The target is CDP-paratose 2-epimerase from Chloroflexota.

Target sequence, possibly a single domain: MNSQTLVNSPLEKSFNFFANAGNLDRITPPWLRFKIITKTPIMMSRGTEIQYRLKIHRVPVSWTSEIALWEPPVRFVDRQLAGPFKYWNHLHQLSEDGAGRTLITDQVEYRVPFGKFAHSIFVGNDLLKIFEFRNQEVEKILS

Starting minibinder sequence: MKTLEERYEELARRMREALQRGDADEFYRLVEELENDPELARFIMEEDGLSPAEFAALMRFMAIVGAELIEEARKAQ

Folding the sequences together gives this model.
Amino acid sequence: MNSQTLVNSPLEKSFNFFANAGNLDRITPPWLRFKIITKTPIMMSRGTEIQYRLKIHRVPVSWTSEIALWEPPVRFVDRQLAGPFKYWNHLHQLSEDGAGRTLITDQVEYRVPFGKFAHSIFVGNDLLKIFEFRNQEVEKILS
Amino acid sequence: MKTLEERYEELARRMREALQRGDADEFYRLVEELENDPELARFIMEEDGLSPAEFAALMRFMAIVGAELIEEARKAQ
């Protein structure tokens, strides 16, 4: 799954928004009831683990992510250590457009347990909707 | 007359829609429908490459999800 948005914000300011884990709830859809469990503030570096809770289709889900790559101000990777997927790898890339704007690219590689039937039930197009909301909020915040 | 492929897709859609609206009664009914349809169950296992043990695990997972929907409905009241 791939998603892109262009924000009217410089590269380092845009990266620093994502470097503050406390900002994640501002760009996560409210119907997910997202809550970071790990004590804040969180020091972001390679190997940092973040635990959070959310509701997927009203079902409470616990999730633990690890920062597998941390390369400010241009990219980072978070991956699932524990959660509902067989695997989840989320690449965040930021690049400057030369006009003071930042292109934010999200690339997610994931697999659900139990194959395509379960994917159709529990995921469907939900990731697209989550990233559409995320992009709209990020554009507002980093304008 | 619905093909197995059509029944596969329709059941997945109806289950997803029931989840989205929090309709526990409909979701449980659809799980029961699948439990009573061995031809569709076999088709799902073949299409998704699931062993019988993996399919049984999926059925248990769906039952847990249904129970969570009931608990959420009780809390909302």

Nothing here is measured in a lab: every structure and every outcome is a computed prediction.

What happens when the binder takes L34E in helix 2 and D48S in helix 3?

Result: Predicted affinity decreases sharply, and the variant has no reliable pose. The starting design remains the incumbent, the best so far and the basis for the next variant. Its Leu34 rests against target Phe117, while its Asp48 touches target Gly115 and Lys116 and hydrogen-bonds to the Phe117 backbone. A charge beside that aromatic ring may be costly, but neither mutation is tested alone.

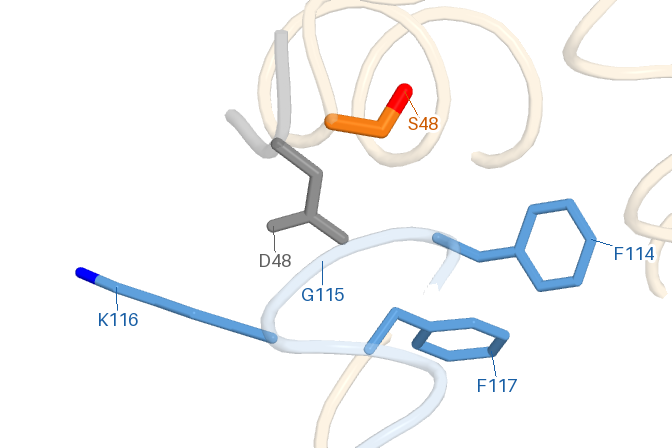
D48S, overlaid on the earlier pose near target Gly115, Lys116 and Phe117, with the old side chain gray, the new one orange and target residues blue. Throughout, dashed lines are the polar contacts of just the one model drawn; some don't hold up in repeat predictions, and the text doesn't count them.

How does the design respond to L11F in helix 1 and E72Q in helix 4?

Result: It is predicted to bind far more weakly, so the incumbent stays. Binder Leu11 originally touches target Phe117, and binder Glu72 lies against target Arg58 and forms a salt bridge with target Lys55. Glutamine lacks the charge for that bridge and phenylalanine may crowd its neighbors, though there is no dependable pose to check.

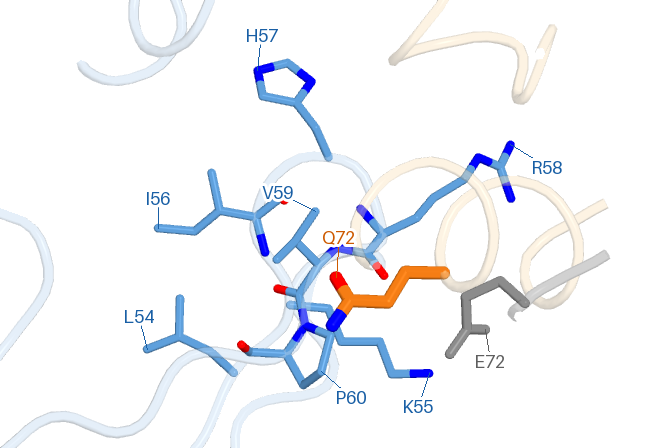
E72Q, overlaid on the earlier pose near target Lys55 and Arg58.

What about L19V, I44L and E54S, in helices 1, 3 and 4?

Result: This variant greatly underperforms the incumbent in silico and is dropped. Beforehand, binder Leu19 meets target His57, Ile121 and Phe122, binder Ile44 meets target Phe117, and binder Glu54 only grazes target Phe114. Valine may be too short to span its site, but the new complex is too uncertain to show this.

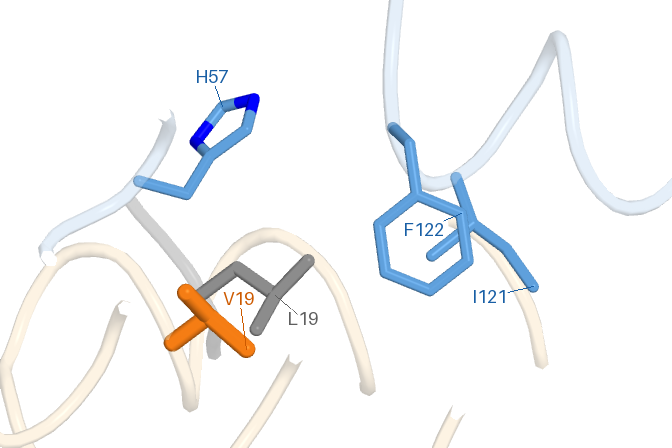
L19V, overlaid on the earlier pose beside target His57, Ile121 and Phe122.

What follows from L11D and R16K in helix 1, plus L50M in a loop?

Result: Predicted binding is much worse, with no trustworthy pose, and the incumbent stands. Its Leu11 and Leu50 cover target Phe117 and Phe114 respectively, and its Arg16 touches target Ile121 and hydrogen-bonds to the backbone of target Ser120. Aspartate is a poor partner for a nonpolar ring, and lysine may not reproduce arginine's hydrogen bonding.

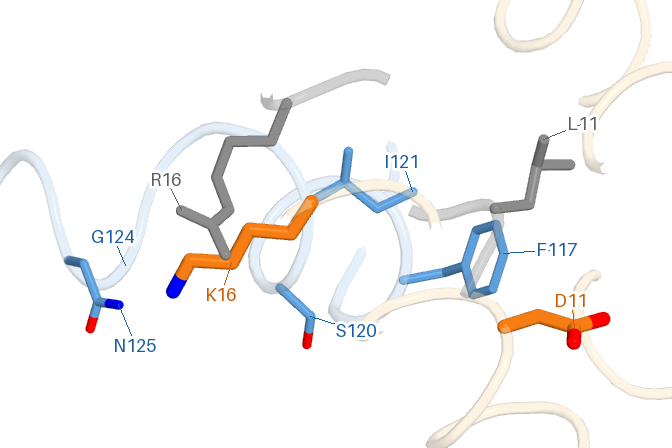
R16K and L11D, with target Phe117, Ser120 and Ile121.

What if two binder leucines become charged, through L19E and L50R?

Result: Predicted affinity decreases steeply, and neither mutation is kept. The variant cannot be placed with confidence. Both leucines face largely nonpolar target surfaces, Leu19 at Ile121 and Phe122 and Leu50 at Phe114, where charged groups would probably lose water with little compensation.

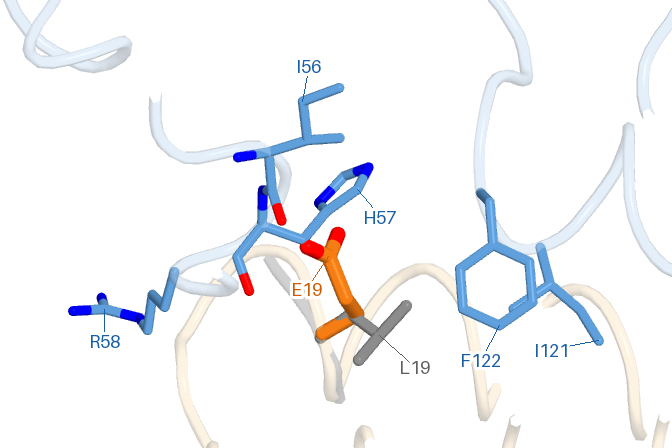
L19E, overlaid on the earlier pose near target His57, Ile121 and Phe122.

How does L19V fare alongside L58Y in helix 4?

Result: The pair is predicted to bind more weakly, leaving the incumbent in place. The binder adopts a different pose. Its Val19 retains target Ile121 but loses His57 and Phe122, while its Tyr58 touches target Pro113 as well as Phe114. The shorter reach of valine could explain the loss, although tyrosine may also drive the shift.

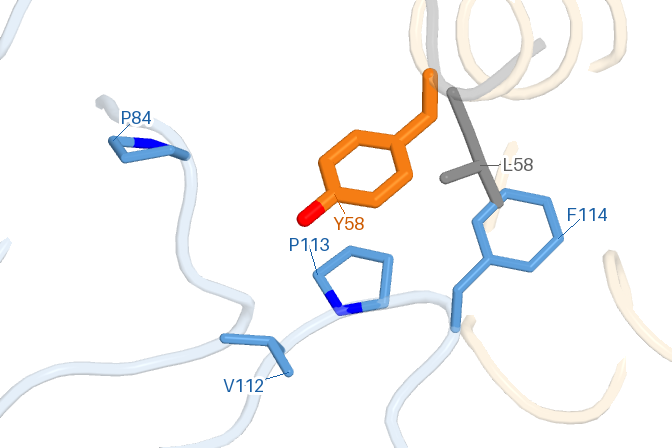
L58Y near target Pro113 and Phe114, with the old binder overlaid on the new pose.

What do E46R in helix 3 and L58F in helix 4 do?

Result: The variant is predicted to bind more tightly and becomes the incumbent. Where binder Leu58 reaches only target Phe114, Phe58 also reaches Phe117 and Ala118, although binder Leu34 loses touch with Phe117. Binder position 46 has no lasting target contact with either side chain. A larger ring filling a nonpolar space is the likelier explanation, but the two mutations are not separated.

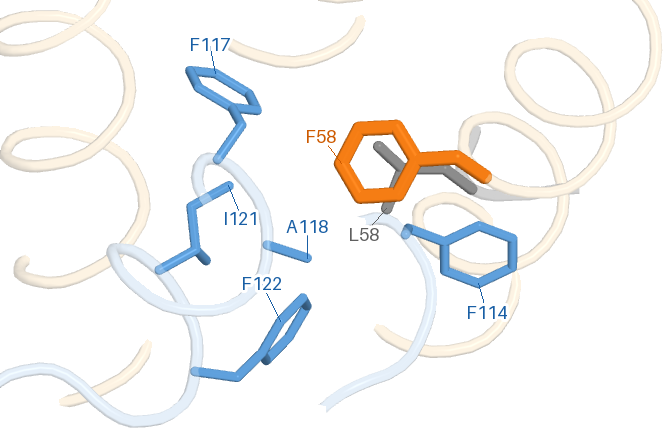
L58F among target Phe114, Phe117 and Ala118.

What is the effect of R16E in helix 1 with V65M in helix 4?

Result: Predicted binding is far weaker, no convincing pose emerges, and both are discarded. In the current incumbent, Arg16 hydrogen-bonds to the backbone of target Ile121 and forms a salt bridge with target Asp126. Glutamate can do neither and may repel the aspartate. Methionine might also be too long for the spot where binder Val65 meets target Phe122.

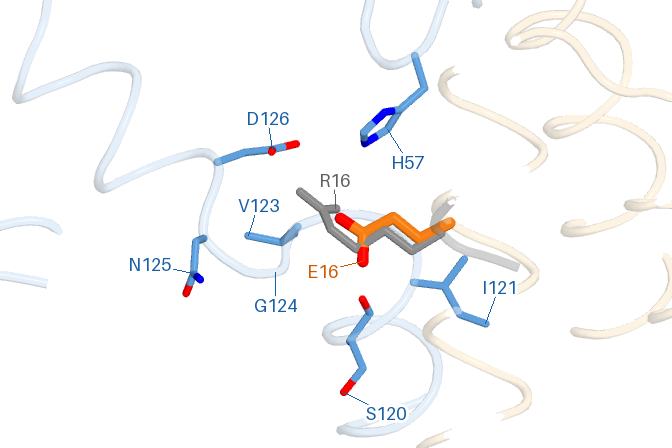
R16E, overlaid on the earlier pose near target Ile121 and Asp126.

What comes of two smaller side chains in helix 3, I44V and D48S?

Result: Predicted affinity increases, and both carry forward. Binder Val44 still touches target Phe117. Binder Ser48 keeps the contact with target Gly115 and the hydrogen bond to the Phe117 backbone, but releases target Lys116, which now forms a salt bridge with binder Glu47. That rearrangement may supply the gain. It also casts suspicion on L34E in the first variant, which shared D48S, though the surrounding sequence differs.

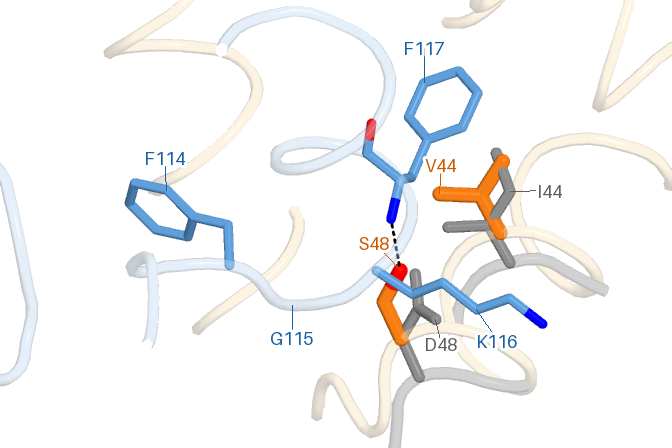
D48S and I44V beside target Gly115, Lys116 and Phe117.

And two tryptophans in the same helix, V44W and E47W?

Result: The design underperforms heavily in silico, so the incumbent is unchanged. Replacing binder Glu47 removes the charge that pairs with target Lys116, and tryptophan may not fit where binder Val44 meets target Phe117. Without a reliable pose, both explanations remain inferences.

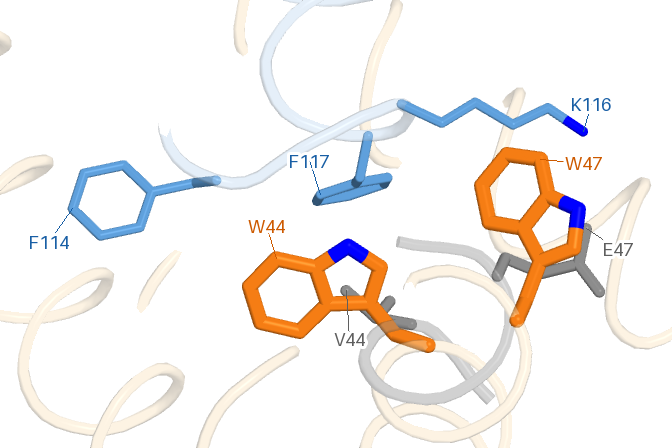
E47W and V44W, overlaid on the earlier pose near target Lys116 and Phe117.

How do L19F in helix 1 and M62L in helix 4 compare with the incumbent?

Result: Together they are predicted to bind better and are adopted. Binder Phe19 keeps target His57 and Phe122 and adds Ile56 and Val59. Binder Leu62 touches target Phe122 just as methionine does, and binder Phe27 now joins it, while a backbone hydrogen bond between binder Gln20 and target Arg58 disappears. Position 19 seems to suit a large nonpolar side chain, consistent with the earlier valine and glutamate variants.

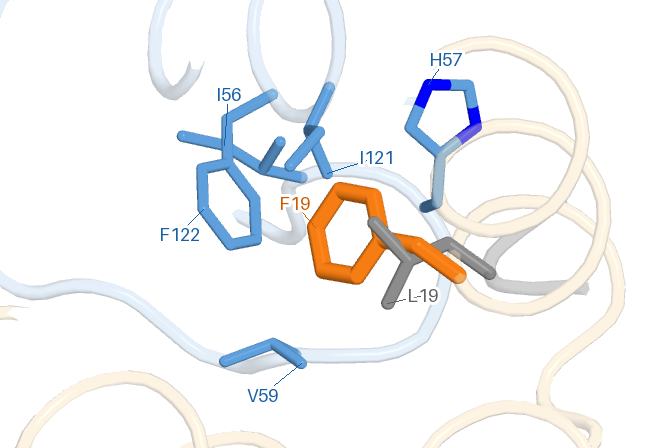
L19F with target Ile56, His57, Val59 and Phe122.

What happens with F55M, I64R and E68I, all in helix 4?

Result: This variant outperforms the incumbent in silico and replaces it. Binder positions 55 and 64 make no persistent target contact before or after. Binder Ile68 sits against target Val59, as glutamate does. A nonpolar partner plausibly suits that valine better, but the contacts alone do not establish which mutation helps.

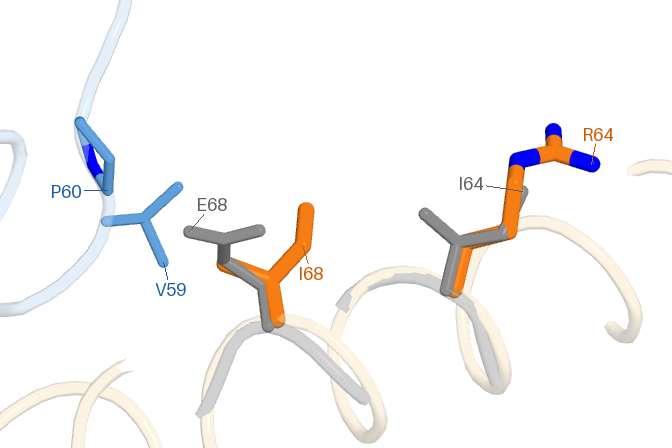
E68I and I64R, with target Val59 and Pro60.

What about M15L in helix 1 and Y28L in helix 2?

Result: Predicted affinity is essentially unchanged, and the incumbent stays. Binder Leu15 preserves methionine's contacts with target Phe117 and Ile121, and binder position 28 has no stable target partner either way. Binder Arg16 trades its bonds to target Ile121, Val123 and Asp126 for a hydrogen bond to the Ser120 backbone, suggesting that it has more than one workable arrangement.

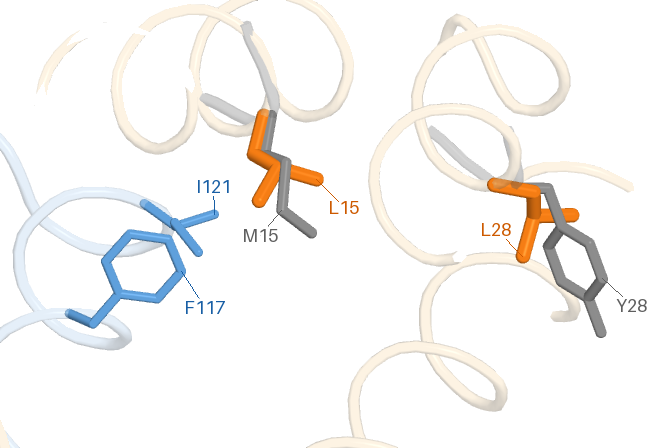
M15L and Y28L, with target Phe117 and Ile121.

How does the binder respond to E5R and L11A in helix 1?

Result: It is predicted to bind about as well, and neither is retained. Binder Ala11 still touches target Phe117, while position 5 has no consistent target contact in either form. Leucine's full bulk appears unnecessary at position 11, so the earlier phenylalanine and aspartate, if harmful themselves, may act through crowding and charge.

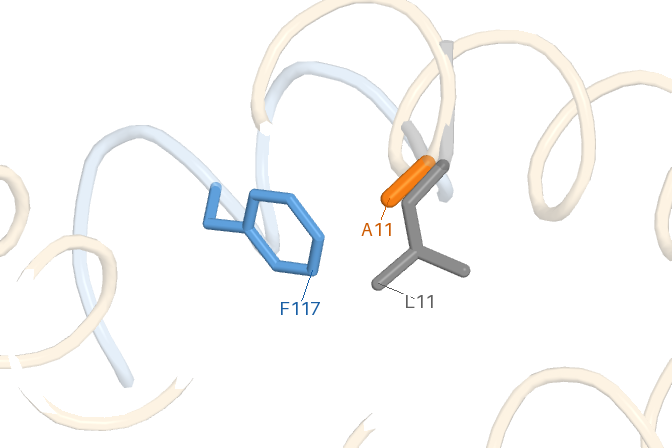
L11A beside target Phe117.

What follows from E17R in helix 1 and F61E in helix 4?

Result: The variant is roughly level with the incumbent in silico and is not adopted. Binder Glu61 keeps target Phe114 but loses Phe122, and binder Phe19 picks up target Ile121. Binder position 17 remains without a regular target partner. The contacts do not clearly explain why exchanging a ring for a charge is tolerated here.

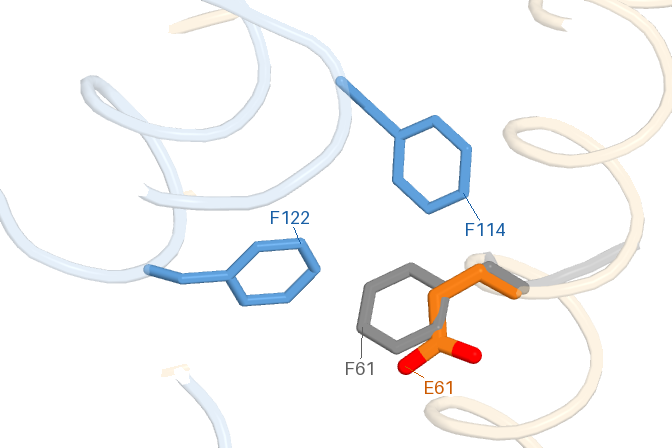
F61E with target Phe114 and Phe122.

What if M15L and F61E are combined?

Result: Predicted binding holds steady, so the incumbent remains. Binder Leu15 keeps target Phe117 and Ile121, while binder Glu61 again retains target Phe114 but not Phe122. Binder Arg16 again shifts its bonding to the backbone of target Ser120. Both substitutions appear tolerated even together.

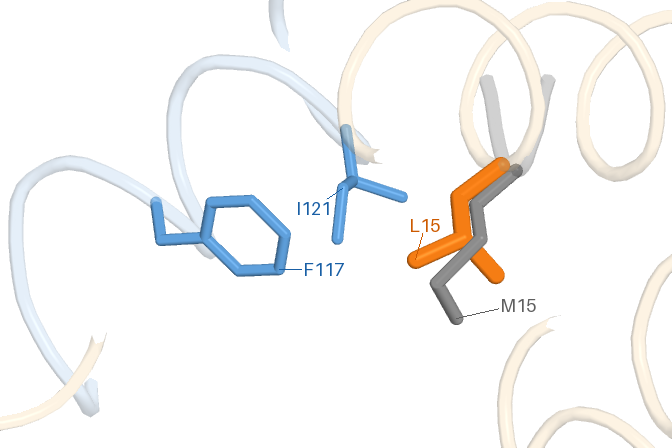
M15L beside target Phe117 and Ile121.

How does M15L fare with E33A in helix 2?

Result: There is no appreciable change in predicted affinity, and the incumbent is kept. Binder Leu15 again covers target Phe117 and Ile121, and neither glutamate nor alanine at binder position 33 consistently reaches the target. Leucine and methionine look interchangeable at position 15.

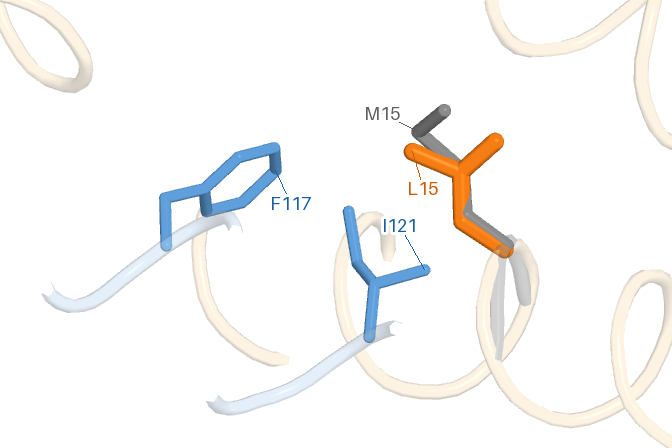
M15L, with target Phe117 and Ile121 alongside.

Which design is best overall?

The incumbent established by F55M, I64R and E68I is predicted to bind far more tightly than the start, with a confidently modelled interface. It also carries L19F, I44V, E46R, D48S, L58F and M62L.

Final sequence: MKTLEERYEELARRMREAFQRGDADEFYRLVEELENDPELARFVMRESGLSPAEMAAFMRFLARVGAILIEEARKAQ

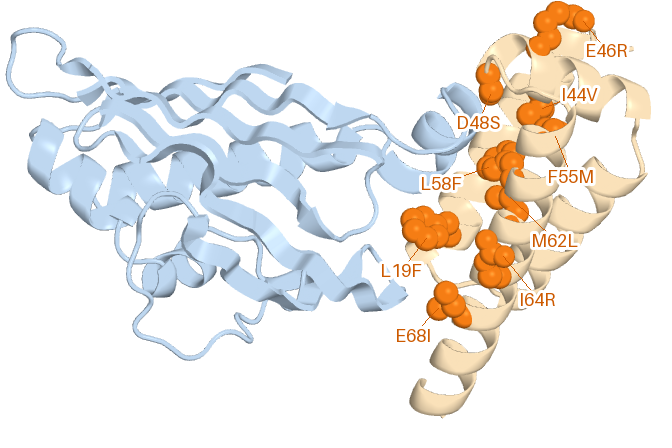
The whole final complex, with the target pale blue, the binder pale orange and side chains that differ from the start shown as orange spheres.

What does this target want from a binder?

The predictions favor nonpolar coverage of target Phe114, Phe117, Ile121 and Phe122, extending to Ile56 and Val59. On the binder, that means phenylalanine at 19 and 58, supported by aliphatic side chains at 15, 44, 50, 62, 65 and 68. Around this patch, the favored design pairs binder Arg16 with target Asp126 and nearby backbone, binder Ser48 with the target Phe117 backbone, and binder Glu47 and Glu72 with target Lys116 and Lys55 respectively. Alanine at binder position 11 and glutamate at 61 appear tolerated.

The predictions disfavor binders with charges at 11, 19, 34 or 50, valine at 19, tyrosine at 58, bulky rings at 11 or 44, or loss of the salt-bridging residues at 16, 47 or 72. Because every variant combines mutations, each of these preferences is an inference.